Biochemist: The target is an integrase arm-type DNA-binding domain-containing protein from Pasteurellaceae, possibly just one domain of it.

Target sequence: MAVTVKPLSVTECNNAKPKEKEYSLSDGLGLFLLVRATGVKIWRFQYYKPFTKKRTLISLGAFPSVSLKEAREIRDLYRSIALYWQKMSIR

Starting minibinder: DEELEDHIITLRLIDILQRLTPKGFRKQIAAASGGKVKESSELTEEAISYLPPEEREDLYESLADLRELARDARRTFRSFVRDLRNQ

Structural biologist: Every structure and binding outcome here is predicted by computer rather than measured.

Biochemist: Does H7N+A73L retain, exceed or fall short of the starting design's binding?

Structural biologist: It falls far short in the prediction, so the start remains the baseline. Binder H7 rests against target M88, while binder A73 has no steady partner. The new complex cannot be placed reliably, leaving it unclear whether losing the ring or adding leucine's bulk is responsible.

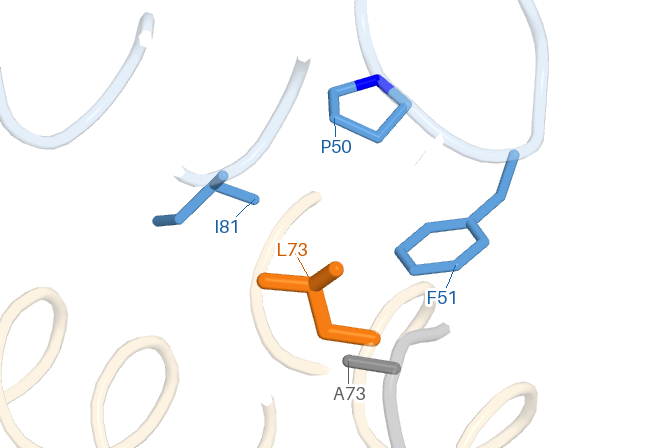
Binder edit A73L on the earlier pose near target P50, F51 and I81, with the old side chain gray, the new one orange and target residues blue. In every panel, a dashed line is a polar contact in that particular model; only those that persist from model to model count as bonds in the text.

Biochemist: L13E+I14T: good idea or bad idea for binding?

Structural biologist: Bad idea; predicted binding drops sharply. On the binder's first helix, L13 lies against target S80, I81 and Y84, and I14 also meets I81. No dependable pose emerges. Putting a charge and a hydroxyl against this largely oily surface is probably costly, though the edits can't be separated.

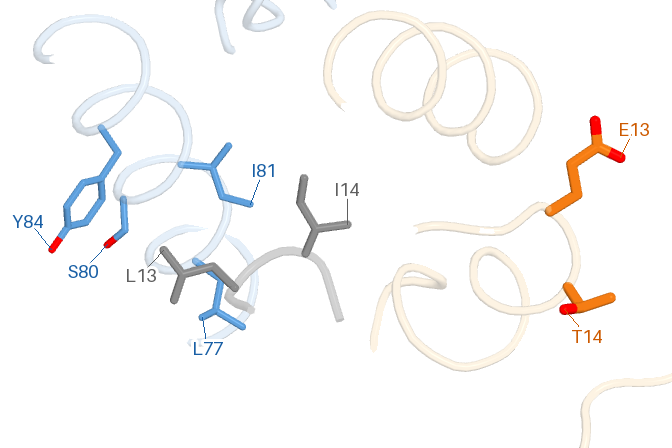
L13E+I14T on the earlier pose, with target L77, S80, I81 and Y84.

Biochemist: What does L17M do to binding?

Structural biologist: It weakens predicted binding. Binder L17 nestles among target I74, L77, Y78 and I81. Methionine lets go of I81, and binder Q28 loses target G61 and A62. Being hydrophobic apparently isn't enough; leucine's compact, branched shape may fit better.

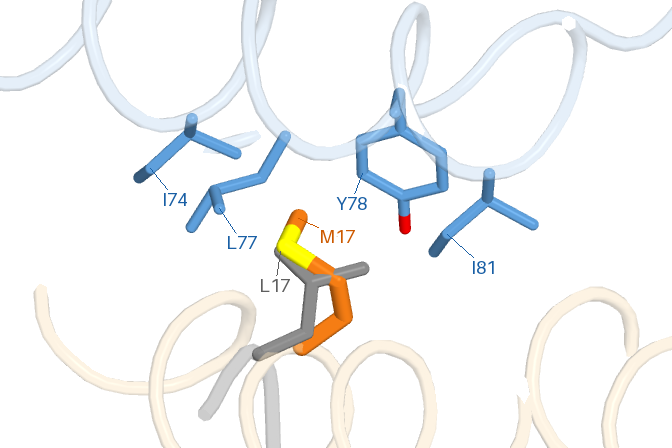
L17M among target I74, L77, Y78 and I81.

Biochemist: How does D6Y+L17F compare with the baseline?

Structural biologist: It retains about the same predicted binding, and the baseline stays. Binder Y6 still lies against target Y84, K87 and M88, but gives up aspartate's salt bridges to K87 and R91. Binder F17 keeps leucine's partners and reaches target I58 too. Both edits could be harmless, or one could offset the other.

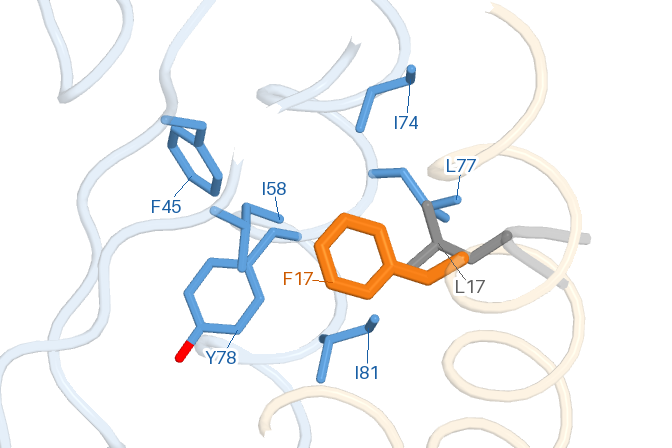
L17F with target F45, I58, I74, L77, Y78 and I81.

Biochemist: Is Q28L+S62W a good idea or a bad one?

Structural biologist: A bad one, with a steep fall in predicted binding and no trustworthy pose. Binder Q28 sits against target G61 and A62, and binder S62, on the third helix, hydrogen-bonds to the backbone of target S59. Tryptophan may be too large so close to that strand, but Q28L could contribute.

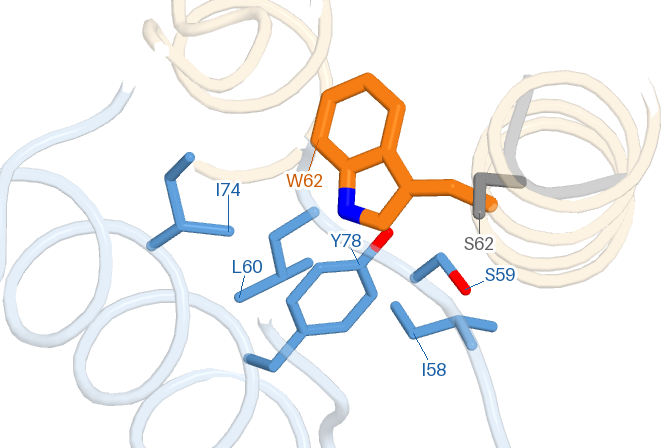
S62W on the earlier pose, with target I58, S59, L60, I74 and Y78.

Biochemist: What does D65S do?

Structural biologist: Nothing notable; predicted binding holds steady, and the edit isn't kept. Binder D65 hydrogen-bonds to target Y47, forms a salt bridge with K49 and leans on I58. Serine only grazes K49, T56 and I58. Those polar bonds seem dispensable, perhaps because they barely repay the cost of shedding water.

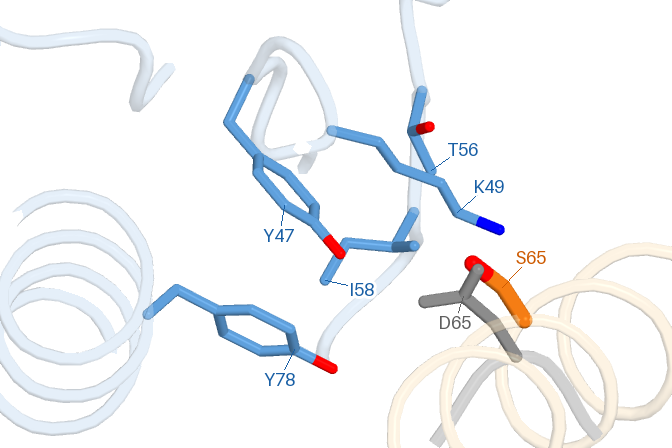
D65S with target Y47, K49, T56, I58 and Y78.

Biochemist: Does K27Q+Q28Y match, beat or trail the baseline?

Structural biologist: It trails badly in the prediction. At binder position 27, glutamine still touches target S65 but loses lysine's salt bridge to E70. At 28, glutamine's fit against target G61 and A62 gives way to a tyrosine merely brushing V40 and A62. Either loss could matter.

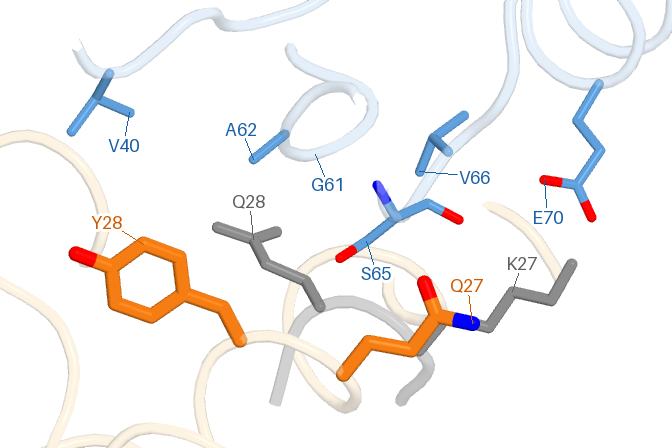
K27Q+Q28Y with target V40, G61, A62, S65, V66 and E70.

Biochemist: L17K+L20M: good or bad for binding?

Structural biologist: Bad; predicted binding plunges, and the pose becomes uncertain. Binder L20 only skims target L77, whereas L17 occupies the hydrophobic patch around target I74, L77, Y78 and I81. Burying lysine's charge there is the likelier problem, although the pair doesn't prove it.

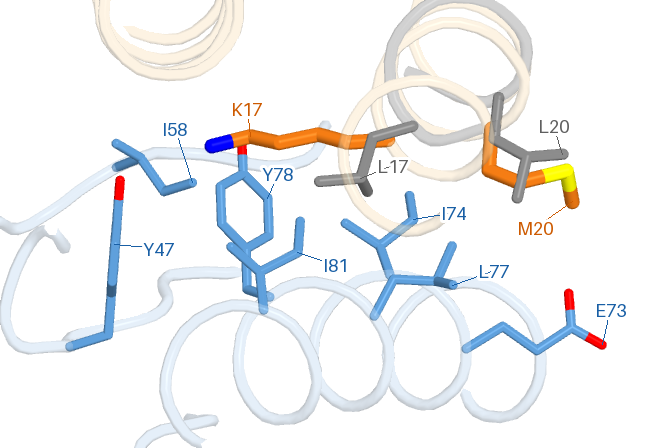
L17K+L20M on the earlier pose, with target Y47, I58, E73, I74, L77, Y78 and I81.

Biochemist: What is the effect of L69K?

Structural biologist: It greatly weakens predicted binding. Binder L69, on the third helix, tucks against target P50, F51 and Y78, and this edit alone leaves no convincing pose. Those rings presumably need a nonpolar partner, and nearby target K49 may repel another positive charge.

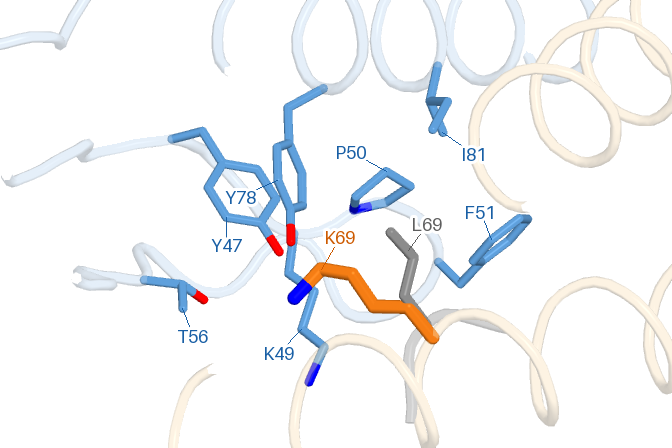
L69K on the earlier pose, with target Y47, K49, P50, F51, T56, Y78 and I81.

Biochemist: Does E2L+E3S retain, exceed or fall short of the baseline's binding?

Structural biologist: It is predicted to fall short. Binder E2 forms salt bridges with target K87 and R91; leucine turns instead to W85 and M88. Binder E3 loses its faint touch on target M88 and R91, and binder H7 and I14 lose contacts too. The new hydrophobic contacts may come at the price of shifting the helix.

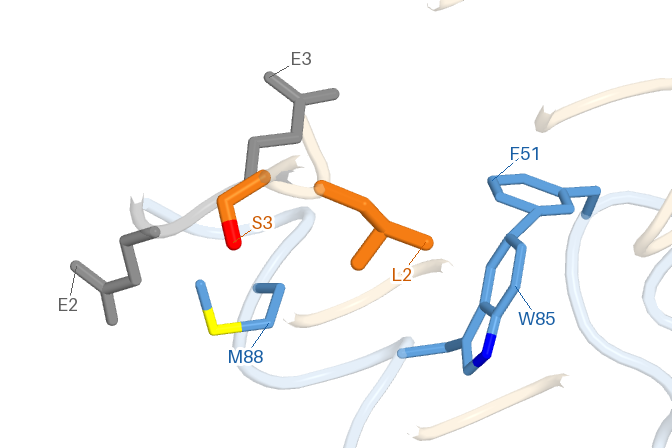
E2L+E3S with the old binder laid onto the new pose, near target F51, W85 and M88.

Biochemist: T21I: good idea or bad idea?

Structural biologist: Good idea; predicted affinity rises, and this becomes the baseline. Binder T21 hardly reaches target I74, but isoleucine settles against it, as does neighboring binder L20. Isoleucine keeps threonine's branching while replacing the hydroxyl with hydrocarbon, which probably seals this end of the hydrophobic patch better.

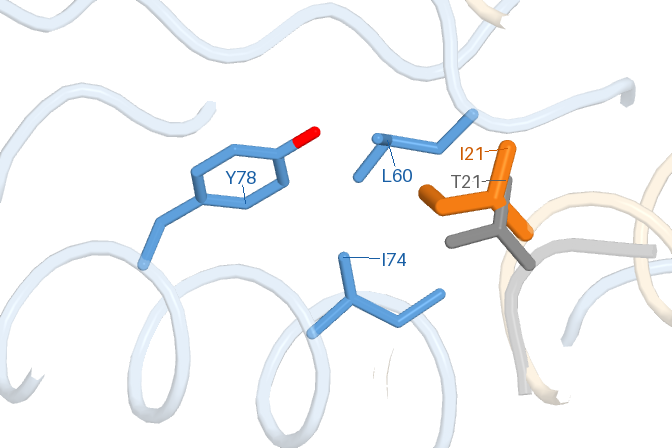
T21I with target L60, I74 and Y78.

Biochemist: What does L17F do on that baseline?

Structural biologist: It weakens predicted binding severely. Binder L17 here touches target L77, Y78 and I81. Phenylalanine adds I74, but binder I21 loses its hold on that same residue. Positions 17 and 21 are a helical turn apart and may compete for space, which could explain why the ring was tolerated in the design with T21 and D6Y.

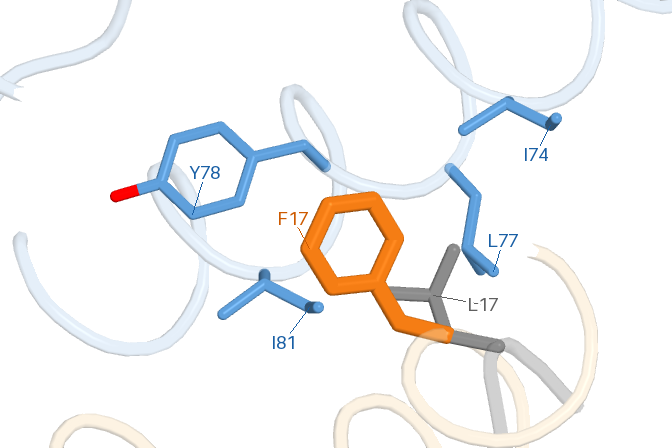
L17F with target I74, L77, Y78 and I81.

Biochemist: Where does E54G stand against the baseline?

Structural biologist: It retains its predicted binding without replacing it. Binder E54 forms a salt bridge with target R36, and glycine makes no lasting contact. The bridge seems expendable, possibly because binder D58 can also pair with that arginine.

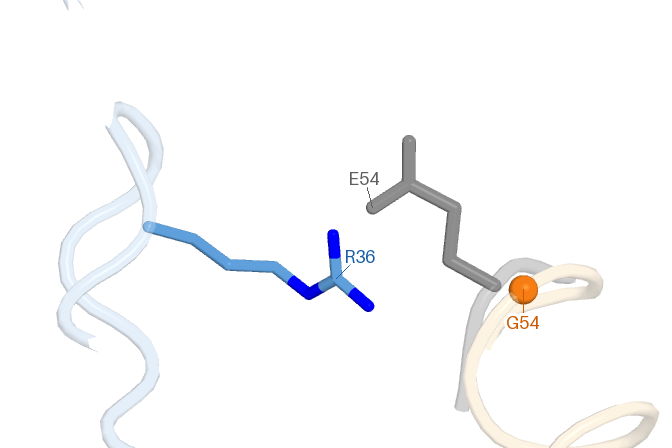
E54G beside target R36.

Biochemist: Is L17F+T76E good or bad for binding?

Structural biologist: Bad; predicted binding drops a long way. Binder E76 lies against target F51 and W85, which threonine scarcely reaches. Binder F17 again gains target I74 while I21 loses it, moving toward target L60. Since L17F alone does similar damage, this says little about T76E.

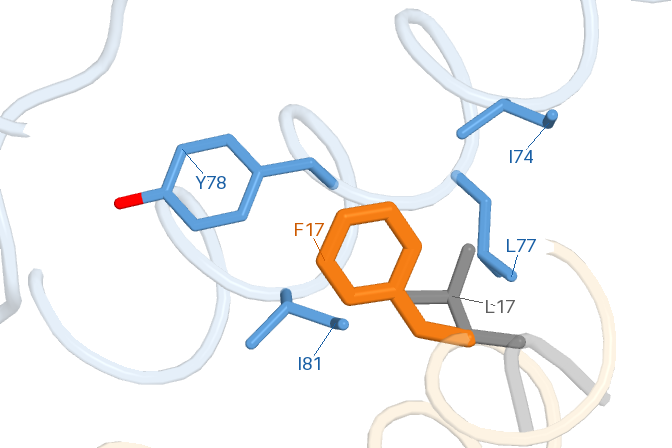
L17F with target I74, L77, Y78 and I81.

Biochemist: What does D1N+T76E do to binding?

Structural biologist: It strengthens predicted binding, and both edits join T21I in the baseline. Binder position 1 has no steady target contact before or after. Binder E76 reaches target F51 and W85, probably using its longer carbon stem, and binder L69 and A73 gain contact with F51. That points toward T76E, but neither edit is tested alone, and removing a charge at position 1 could matter.

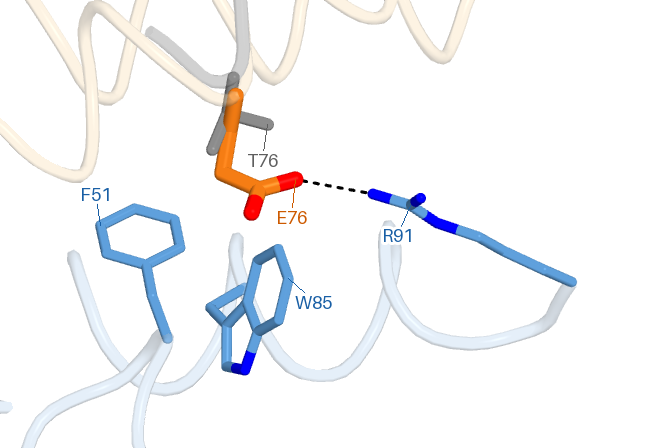
T76E with target F51, W85 and R91.

Biochemist: Does L17F+K27R exceed, retain or fall short of this baseline's binding?

Structural biologist: It falls far short, as modelled. Binder R27 keeps the salt bridge to target E70 and hydrogen-bonds to the backbone of S65. Binder F17 adds target I81, but I21 again loses target I74, and binder Q28 leaves target G61 and A62. The pattern suggests the ring is the main trouble.

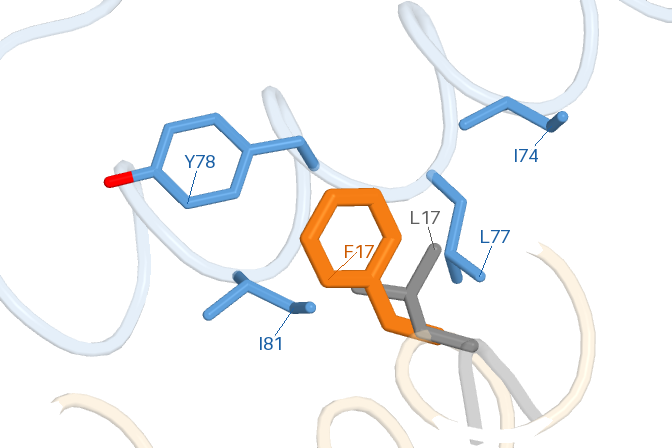
L17F with target I74, L77, Y78 and I81.

Biochemist: D65Q: good idea or bad idea?

Structural biologist: Bad idea; predicted binding drops. Binder position 65 trades target Y47, K49 and I58 for T56 and a hydrogen bond to the L57 backbone, while binder L69 loses target F51. Serine also gave up aspartate's bonds without harm on the starting design, so glutamine's extra length is the likelier cause.

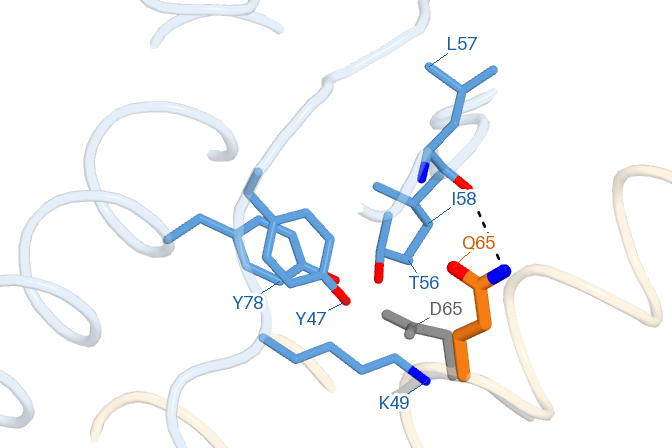
D65Q with target Y47, K49, T56, L57, I58 and Y78.

Biochemist: What does L17F alone do to the current baseline?

Structural biologist: It weakens predicted binding drastically. Binder F17 adds target I58 and I81 to leucine's partners, yet binder I21 slides from target I74 to I58 and L60, and binder Q28 and D65 lose contacts. A larger side chain can touch more while apparently unseating its neighbors.

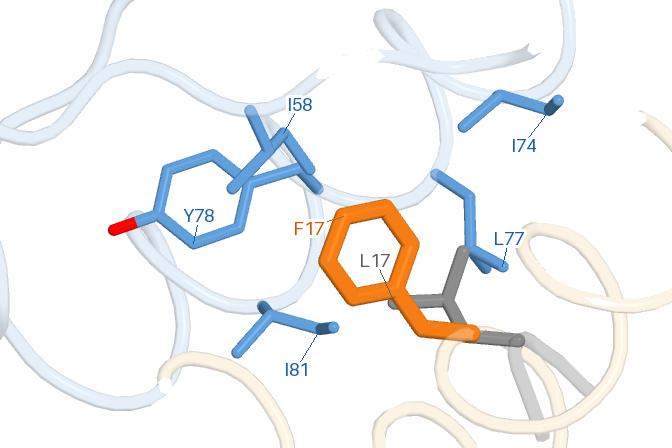
L17F with target I58, I74, L77, Y78 and I81.

Biochemist: Does I16E+K27R retain, exceed or fall short of the baseline's binding?

Structural biologist: It retains it in the prediction, and the baseline stands. Binder E16 still touches target L77, though it brings a like charge near target E73. Binder R27 preserves lysine's contacts with target S65 and E70. Both positions seem accommodating, unless the effects cancel.

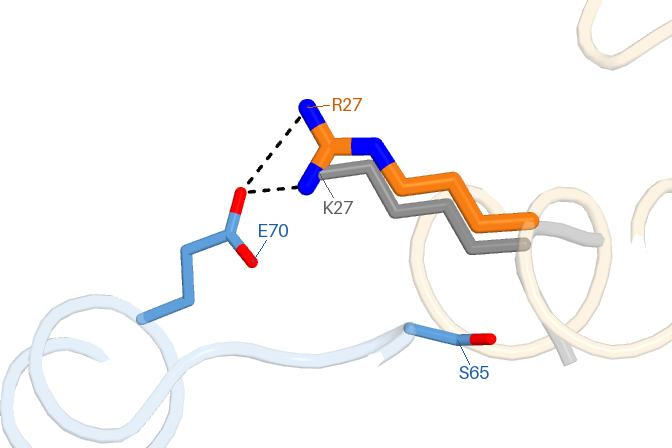
K27R with target S65 and E70.

Biochemist: Which design is best overall?

Structural biologist: The one carrying D1N+T21I+T76E, which has a confidently modelled interface and better predicted binding than the start.

Final sequence: NEELEDHIITLRLIDILQRLIPKGFRKQIAAASGGKVKESSELTEEAISYLPPEEREDLYESLADLRELARDARREFRSFVRDLRNQ

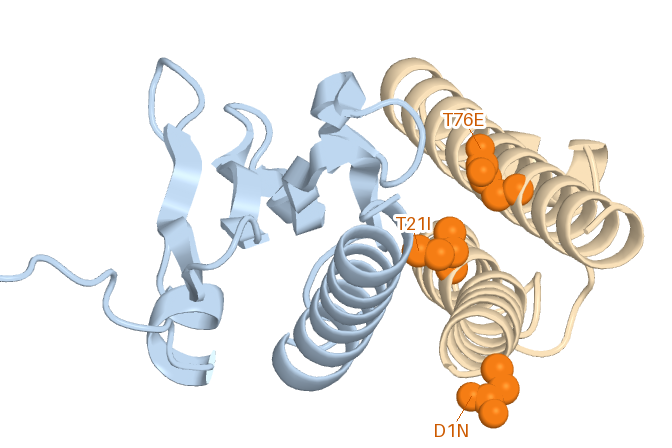
The whole final complex, with the target pale blue, the binder pale orange and side chains differing from the start as orange spheres.

Biochemist: So what does this target want from a binder?

Structural biologist: The predictions favor a closely fitted hydrophobic face against target I74, L77, Y78, I81 and Y84. On the binder's first helix that means leucine at 17 and isoleucine at 21, probably with L13 and I14 left nonpolar. On the third helix, they favor L69 against target P50, F51 and Y78, and likely the longer E76 reaching target F51 and W85.

Around the edges, paired edits tentatively favor an acidic binder residue at 2 near target K87, a positive one at 27 facing target E70, and keeping binder Q28 and the small S62. The salt bridges from binder 54 and 65 each look optional, though 65 seems best kept short. The predictions argue against charges in the hydrophobic core, methionine at binder 17, and phenylalanine there whenever isoleucine occupies 21.